Changes to a minibinder against a universal stress protein

The target is a nucleotide-binding universal stress protein of the UspA family, from Roseobacteraceae.

Target sequence: MYKKILIALAPDQMDAAAELKAAARALADEGASILALSVIEIVPSYIEFQVPSSIYEMPREDVERRLEEALSDSPDILRRVEVGNPAATIRHVQETEGCDVVVLRSHSPALKDWVLGTTAGRVVRDVNCSIHVLR

Starting binder, 83 residues: QKKYKFSEEELEEILDFLEKFLEKNPHYNNYLVRFLMRKVEEAKETQNISEKLKKRITEIYEFYKKVAEKQEEEEERERYLNQ

Predicted starting complex, target first:
Amino acid sequence: MYKKILIALAPDQMDAAAELKAAARALADEGASILALSVIEIVPSYIEFQVPSSIYEMPREDVERRLEEALSDSPDILRRVEVGNPAATIRHVQETEGCDVVVLRSHSPALKDWVLGTTAGRVVRDVNCSIHVLR
Amino acid sequence: QKKYKFSEEELEEILDFLEKFLEKNPHYNNYLVRFLMRKVEEAKETQNISEKLKKRITEIYEFYKKVAEKQEEEEERERYLNQ
Repeated sequence: MYKKILIALAPDQMDAAAELKAAARALADEGASILALSVIEIVPSYIEFQVPSSIYEMPREDVERRLEEALSDSPDILRRVEVGNPAATIRHVQETEGCDVVVLRSHSPALKDWVLGTTAGRVVRDVNCSIHVLR
Repeated sequence: QKKYKFSEEELEEILDFLEKFLEKNPHYNNYLVRFLMRKVEEAKETQNISEKLKKRITEIYEFYKKVAEKQEEEEERERYLNQ
């Protein structure tokens, strides 16, 4: 069983929140902490111009609201929203928060056929803790 | 309070641009562009959006237009160099 669980929940996968939460609860030791992280993927940009950070302000507020709604029955689960590269951000948060397991869902072909398995594959390669993947 | 209206033509122009942009650039199909498309579709249905929301829609749309313009410049340069 685990003591510090990181749920990685993409902004467009809030429908998976119940399943990921149930998996995290099943993996949790008594007194474990659970952190839910949603990462807004930073857009690719040209080197010649900077992406204004303001373009993420309302999207961040939207993801925060949706994450709060998805976890409204679980006030004990900590919420965090970041903007960045998803796999790198998940690795960074796992390391800095000392999470001993990452719980995430593999990509759904119906929702992101062109990005099948990319984030999950990179997370598996890069994190230094256990990983629990839901299908 | 002041409320901005996009014309239906303006909103349709944004959606048409984004559709074509994503066909050429599938790696940009992430939450930000989907957020933009969703807000434009909502604006079409309500035909009433706040000044703040109109400003943000415009800001995000202009970012994607800049990306497309830069890509066209690079493609034109490459076509010239390959003649």

All the structures and effects described here come from computational prediction, and none has been measured.

1. Here is what Pro26 to Leu does to the starting binder, our first template: it lowers predicted affinity. Neither side chain keeps up a contact with the target, but the surrounding binder loop rearranges. Its Tyr28 and Asn29 pick up target Glu41, while His27 leaves target Pro44 and Tyr28 loses its hydrogen bond to that residue's backbone. Proline restricts the backbone, so it may help hold this loop in shape.

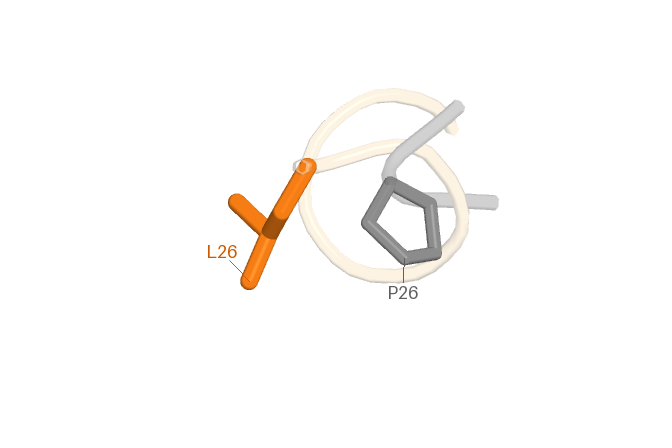
Pro26 to Leu, with no target residue near enough to draw; close-ups show the old side chain in gray, the new one in orange and target residues in blue. These views use one predicted model apiece and draw its polar contacts as dashes; the text counts only contacts that most of the models share.

2. In the Asn30 to Lys variant, the modelled bond with the target is weaker than in the template. Binder Asn30, in the same loop, rests against target Glu41. A lysine might be expected to pair with that acid, yet it finds no lasting partner, and the loop's contacts through His27 and Tyr28 to target Pro44 suffer again. Putting an opposite charge nearby does not guarantee a salt bridge.

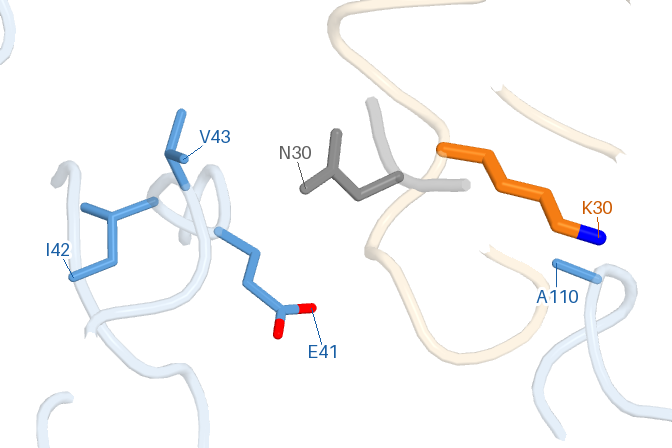
Asn30 to Lys, with target Glu41, Ile42, Val43 and Ala110.

3. In terms of predicted binding, Tyr64 to Glu is a step backward from the template. The tyrosine, in binder helix 3, only grazes target Val43. The glutamate makes no sustained contact, and the binder docks differently. So small a lost contact hardly explains that; the ring may also support the binder's own fold, where a charge would be a poor substitute.

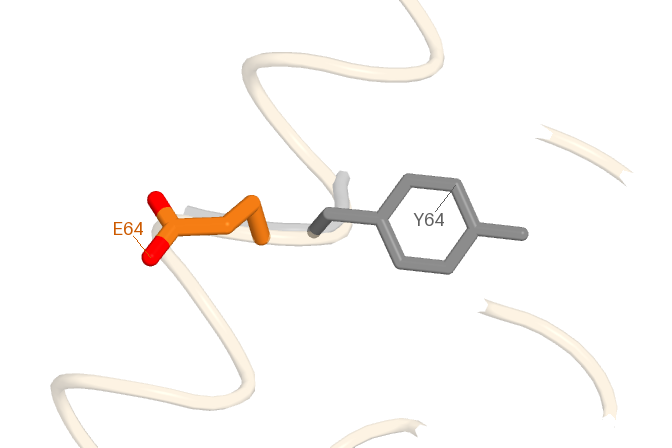
Tyr64 to Glu, with the old binder overlaid on the new pose and no target residue near enough to draw.

4. Against the template, Tyr31 to Phe together with Leu53 to Val is predicted to make a poorer binder. Tyr31, in binder helix 2, lies against target Pro11, Ile40, Pro59 and Val63 and hydrogen-bonds to target Asp62. Phenylalanine keeps the nonpolar contacts but has no hydroxyl for the bond. In helix 3, the shorter Val53 still reaches target Met58, as the leucine does. This step cannot tell us which change is responsible.

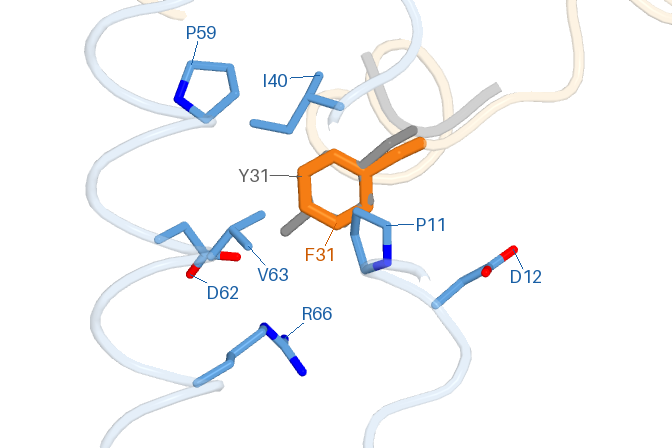
Tyr31 to Phe, with target Pro11, Asp12, Ile40, Pro59, Asp62, Val63 and Arg66.

5. In the Leu32 to Phe variant, the binder's predicted hold on the target is much weaker. This helix 2 position faces a hydrophobic patch formed by target Val43, Ile55, Tyr56 and Pro59, and both side chains touch all of it. Binder Arg56 gains contacts with target Ser54 and Ile55, while Tyr28 loses its bond to the target's Pro44 backbone. The contacts alone do not explain so large a drop, but the ring may be too bulky for the space.

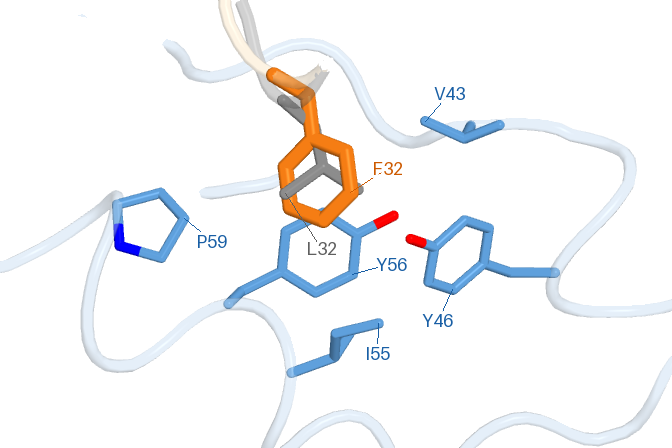
Leu32 to Phe, with target Val43, Tyr46, Ile55, Tyr56 and Pro59.

6. Changing Lys52 to Arg raises predicted affinity. The lysine, in binder helix 3, just brushes target Met58. The arginine lies along that methionine and forms a salt bridge with target Glu61, although binder His27 slips off target Pro44. Its long chain and broad, flat charged group plausibly suit a helix surface where a nonpolar residue sits beside an acid. Arg52 is carried into the template.

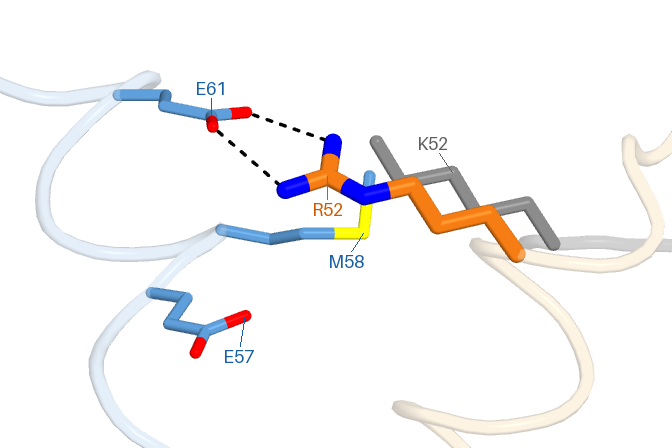
Lys52 to Arg, with target Glu57, Met58 and Glu61.

7. With Ile60 to Leu, the computed bond with the target is far weaker than in the template. Ile60, in binder helix 3, sits against target Ile55, and the leucine loses that contact. The binder shifts: its Tyr4 and Phe6 come onto target Met58, while Tyr31 leaves target Ile40 and Leu32 leaves target Val43. The isomers are equally large and similarly greasy, so the position of the branch probably matters here.

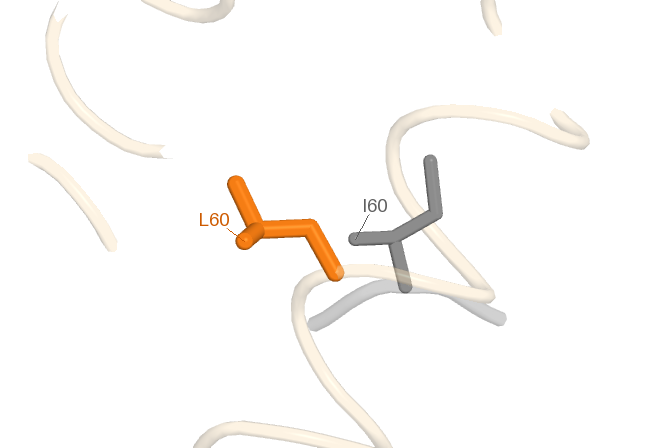
Ile60 to Leu, with the old binder overlaid on the new pose and no target residue near enough to draw.

8. For predicted binding, Val40 to Ser combined with Arg52 to Lys is a large step backward. Binder position 40, in helix 2, stays clear of the target either way. Lys52 this time keeps both the contact with target Met58 and the salt bridge to Glu61, so that bridge is not unique to arginine. Binder Tyr28 loses its bond to the target's Pro44 backbone. Undoing step 6 may cost something, and serine may loosen the binder's core, but their shares cannot be separated.

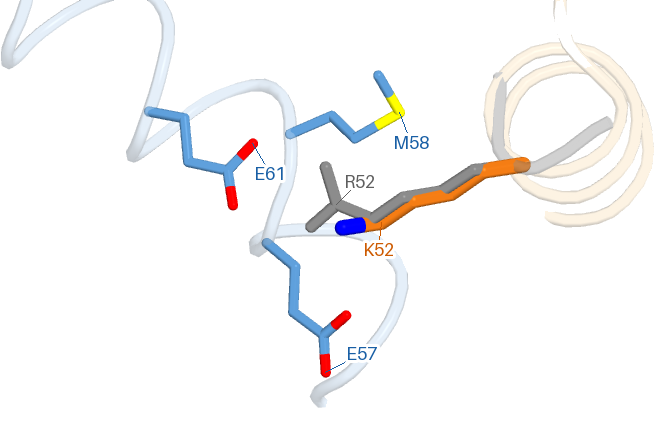
Arg52 to Lys, with target Glu57, Met58 and Glu61.

9. Lys66 to Arg with Glu74 to Ser is predicted to leave a far poorer binder than the template. Both positions lie late in helix 3, facing the target's long loop, where binder Lys66 leans on target Phe49 and Glu74 skims target Tyr46. Neither replacement holds a contact, and the binder adopts another pose. Either change could be the cause; keeping the positive charge at 66 is not enough to preserve the arrangement in this variant.

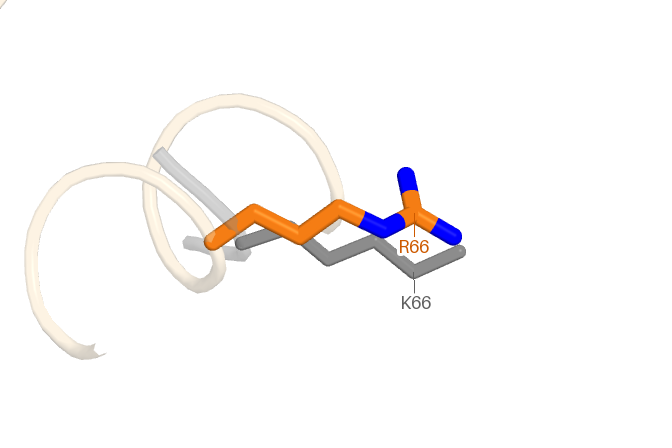
Lys66 to Arg, with the old binder overlaid on the new pose and no target residue near enough to draw.

10. In the Leu32 to Val variant, the binder's modelled hold on the target is stronger. The template's leucine touches target Val43, Ile55 and Tyr56, and the smaller valine reaches Pro59 as well. Binder Leu36 and Arg56 settle onto target Ile55, and Arg52 takes over the salt bridge to target Glu57 from Arg56, though Tyr28 loses its backbone bond to target Pro44. Together with step 5, this suggests a tight site where less bulk lets the helices seat better. Val32 joins the template.

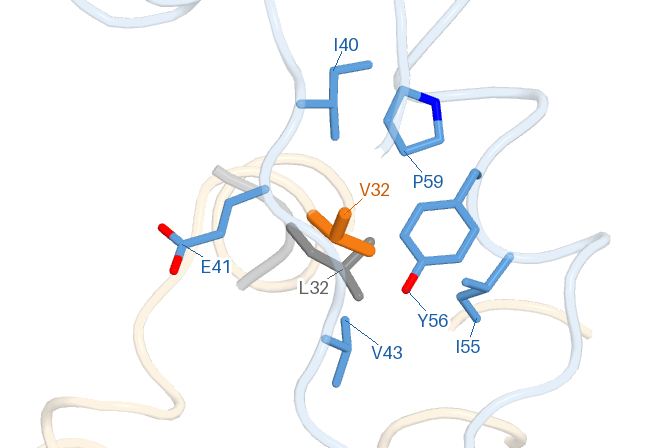
Leu32 to Val, with target Ile40, Glu41, Val43, Ile55, Tyr56 and Pro59.

11. Here is what Phe35 to Tyr does: it sharply lowers predicted affinity. Either ring, projecting from binder helix 2, lies against target Met58, Pro59 and Asp62. With tyrosine, however, the binder shifts, Arg52 loses target Glu57, Met58 and Glu61, and binder Phe6 and Phe17 are drawn into the interface. The only addition is a hydroxyl, so I infer that this site lacks the room or a polar partner for it.

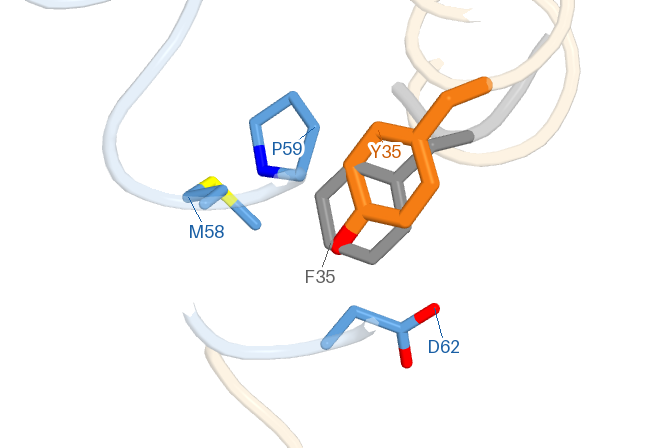
Phe35 to Tyr, with target Met58, Pro59 and Asp62.

12. In the variant carrying Val32 to Leu and Glu69 to Lys, the predicted bond with the target is weaker than in the template. Leucine keeps target Val43, Ile55 and Tyr56 but gives up Pro59, and binder Tyr28 regains its bond to the target's Pro44 backbone. Position 69, in helix 3, is out of contact with either charge. The result agrees with step 10's preference for valine, although the charge reversal may contribute.

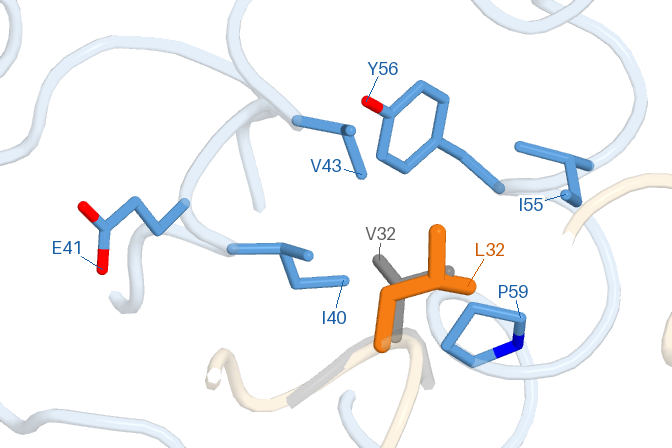
Val32 to Leu, with target Ile40, Glu41, Val43, Ile55, Tyr56 and Pro59.

13. In terms of computed binding, Tyr64 to Phe plus Lys70 to Ile is a major setback. In the template, binder Tyr64 touches target Val43, and Lys70 stretches across target Tyr46 and Phe49. Both replacements lose contact, the binder moves, and its Arg52 comes away from the target helix. Lysine's long, flexible chain may cover those rings better than a short, branched isoleucine can, but the missing hydroxyl at 64 could matter just as much.

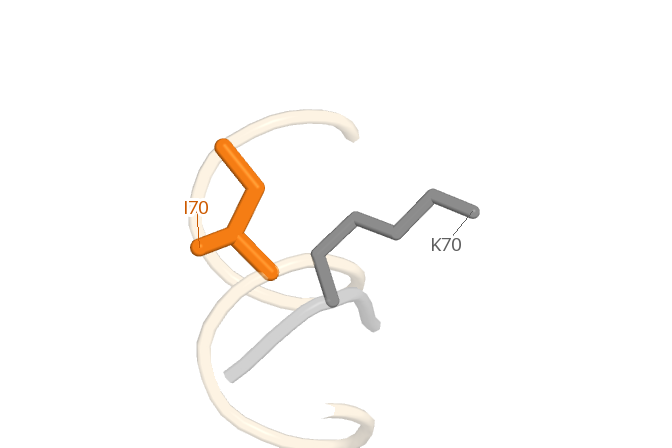
Lys70 to Ile, with the old binder overlaid on the new pose and no target residue near enough to draw.

14. Against the template, Leu36 to Tyr with Glu59 to Gln is predicted to make a better binder. Leu36, in helix 2, touches only target Ile55. The tyrosine keeps that contact, extends to target Pro59 and hydrogen-bonds to the Ile55 backbone, while binder Val32 cedes both of those residues. In helix 3, Gln59 rests on target Pro52 just as the glutamate does. The new bond is an attractive explanation, but removing a negative charge near an acidic target surface could also help. Both changes enter the template.

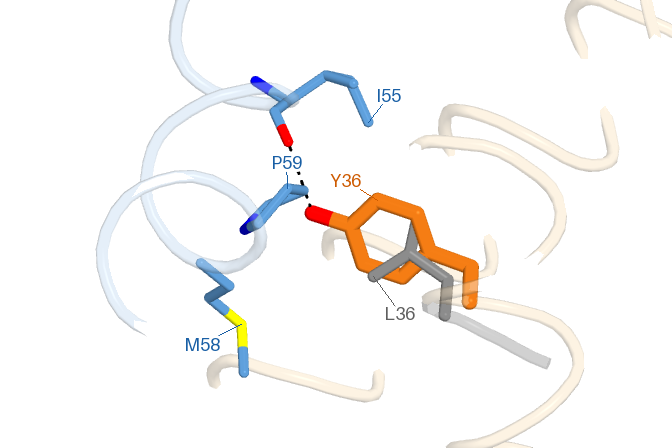
Leu36 to Tyr, with target Ile55, Met58 and Pro59.

15. In the variant with Tyr31 to Phe and Arg56 to Lys, the binder's predicted hold on the target is about unchanged. Phe31 loses the hydrogen bond to target Asp62, keeps Pro11, Pro59 and Val63, and adds Ile40. Lys56, like the arginine, hydrogen-bonds to target Ser54, touches Ile55 and pairs with Glu57. Unless the changes offset each other, the hydroxyl at 31 is dispensable here, which cautions against blaming its loss for step 4. The template stays as it is.

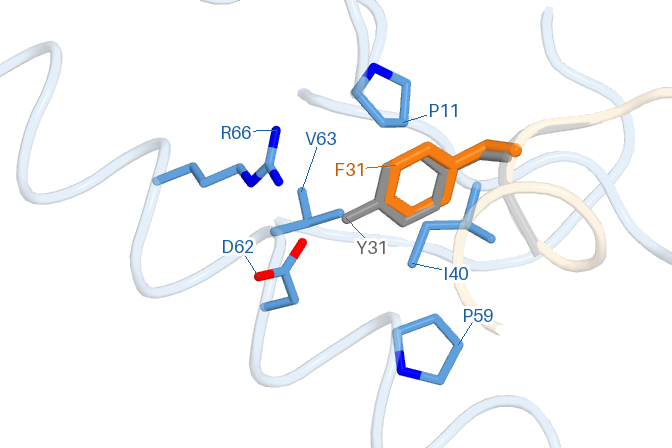
Tyr31 to Phe, with target Pro11, Ile40, Pro59, Asp62, Val63 and Arg66.

16. Changing Tyr31 to Gln and Phe35 to Glu greatly lowers predicted affinity. The variant cannot be placed on the target with any certainty, so there are no new contacts to read. In the template, these binder rings cover a largely nonpolar surface including target Pro11, Met58, Pro59 and Val63. Polar replacements presumably forfeit that cover, and Glu35 would put an acid beside target Asp62. We cannot apportion the loss between them.

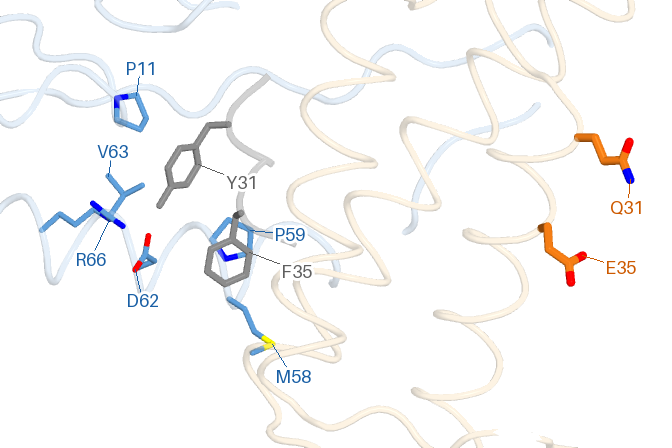
Tyr31 to Gln and Phe35 to Glu, overlaid on the earlier design's pose, with target Pro11, Met58, Pro59, Asp62, Val63 and Arg66.

17. With Phe63 to Trp and Val67 to Ala, the modelled bond with the target is weaker than in the template. Phe63, in binder helix 3, nestles among Val43, Phe49, Gln50 and Val51 of the target's loop. Tryptophan keeps Val43 and Val51 but trades the others for Pro44 and Ser45. Ala67 still touches target Tyr46, though binder Gln71 no longer does. The larger ring may fit less well, the alanine may offer too little surface, or both.

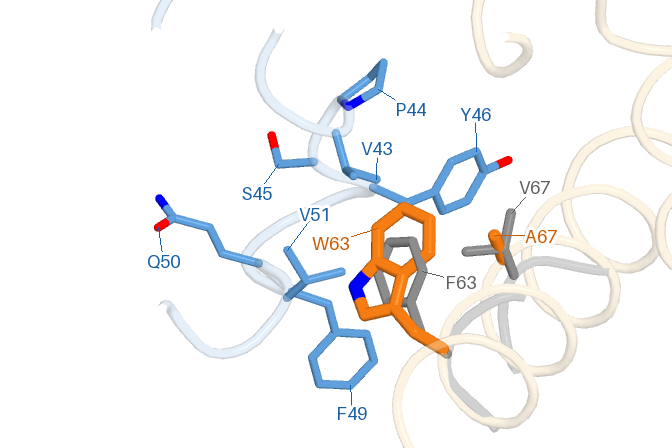
Phe63 to Trp and Val67 to Ala, with target Val43, Pro44, Ser45, Tyr46, Phe49, Gln50 and Val51.

18. For predicted binding, Phe35 to Tyr together with Arg38 to Tyr is a large step backward. Tyr35 retains target Met58, Pro59 and Asp62. Arg38, in binder helix 2, forms a salt bridge with target Asp62 despite the like charge of target Arg66 nearby, whereas Tyr38 has no stable partner. The binder shifts much as in step 11, again bringing in its Phe6 and Phe17. Since Tyr35 alone causes a large predicted loss there, we cannot judge the worth of the salt bridge.

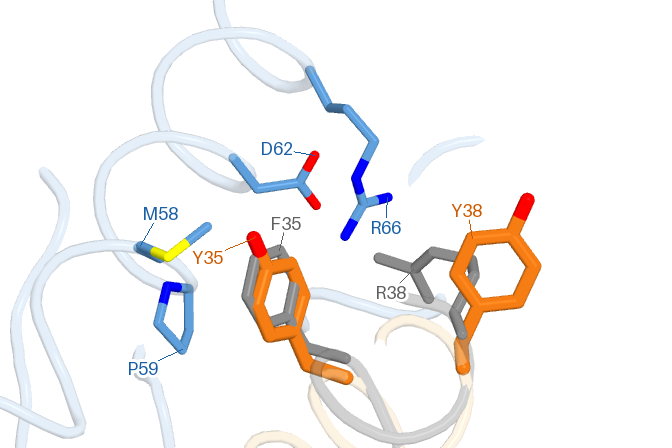
Phe35 to Tyr and Arg38 to Tyr, with target Met58, Pro59, Asp62 and Arg66.

The best design is the template from step 14, carrying Leu32 to Val, Leu36 to Tyr, Lys52 to Arg and Glu59 to Gln. Its interface is modelled with confidence, and it is predicted to bind far better than the starting binder.

Final sequence: QKKYKFSEEELEEILDFLEKFLEKNPHYNNYVVRFYMRKVEEAKETQNISERLKKRITQIYEFYKKVAEKQEEEEERERYLNQ

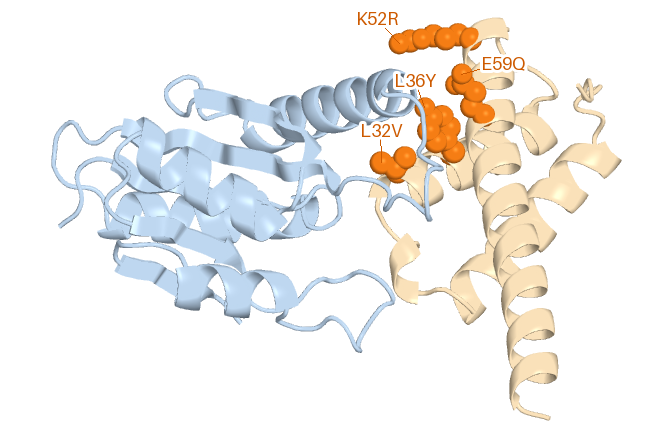
The final complex, with the target in pale blue, the binder in pale orange and side chains that differ from the start as orange spheres.

For this target, the predictions favor closely fitted nonpolar side chains on binder helices 2 and 3. Helix 2 does best with an aromatic ring at 31 against target Pro11, Pro59 and Val63, a small valine at 32 against Val43 and Tyr56, and phenylalanine at 35 over Met58 and Pro59. Tyrosine at 36, bonded to the target's Ile55 backbone, is favored in company with Gln59. Helix 3 wants isoleucine at 60 on target Ile55, and the best design meets the target's long loop with Phe63, Tyr64, Lys66, Val67 and Lys70, most of them tested only in pairs.

Around this core, the predictions favor positive charges facing the target's acids: arginine at binder position 52 for Glu57 and Glu61, and arginine or apparently lysine at 56 for Glu57. Binder Arg34 and Arg38 pair with target Asp12 and Asp62, though neither is tested alone. They argue against bulk at binder position 32, a hydroxyl at 35, polar residues replacing both rings at 31 and 35, leucine at 60, glutamate at 64, and the loop changes tried at Pro26 and Asn30. Even a conservative change can move the whole binder in these models, so shape deserves as much attention as chemical class.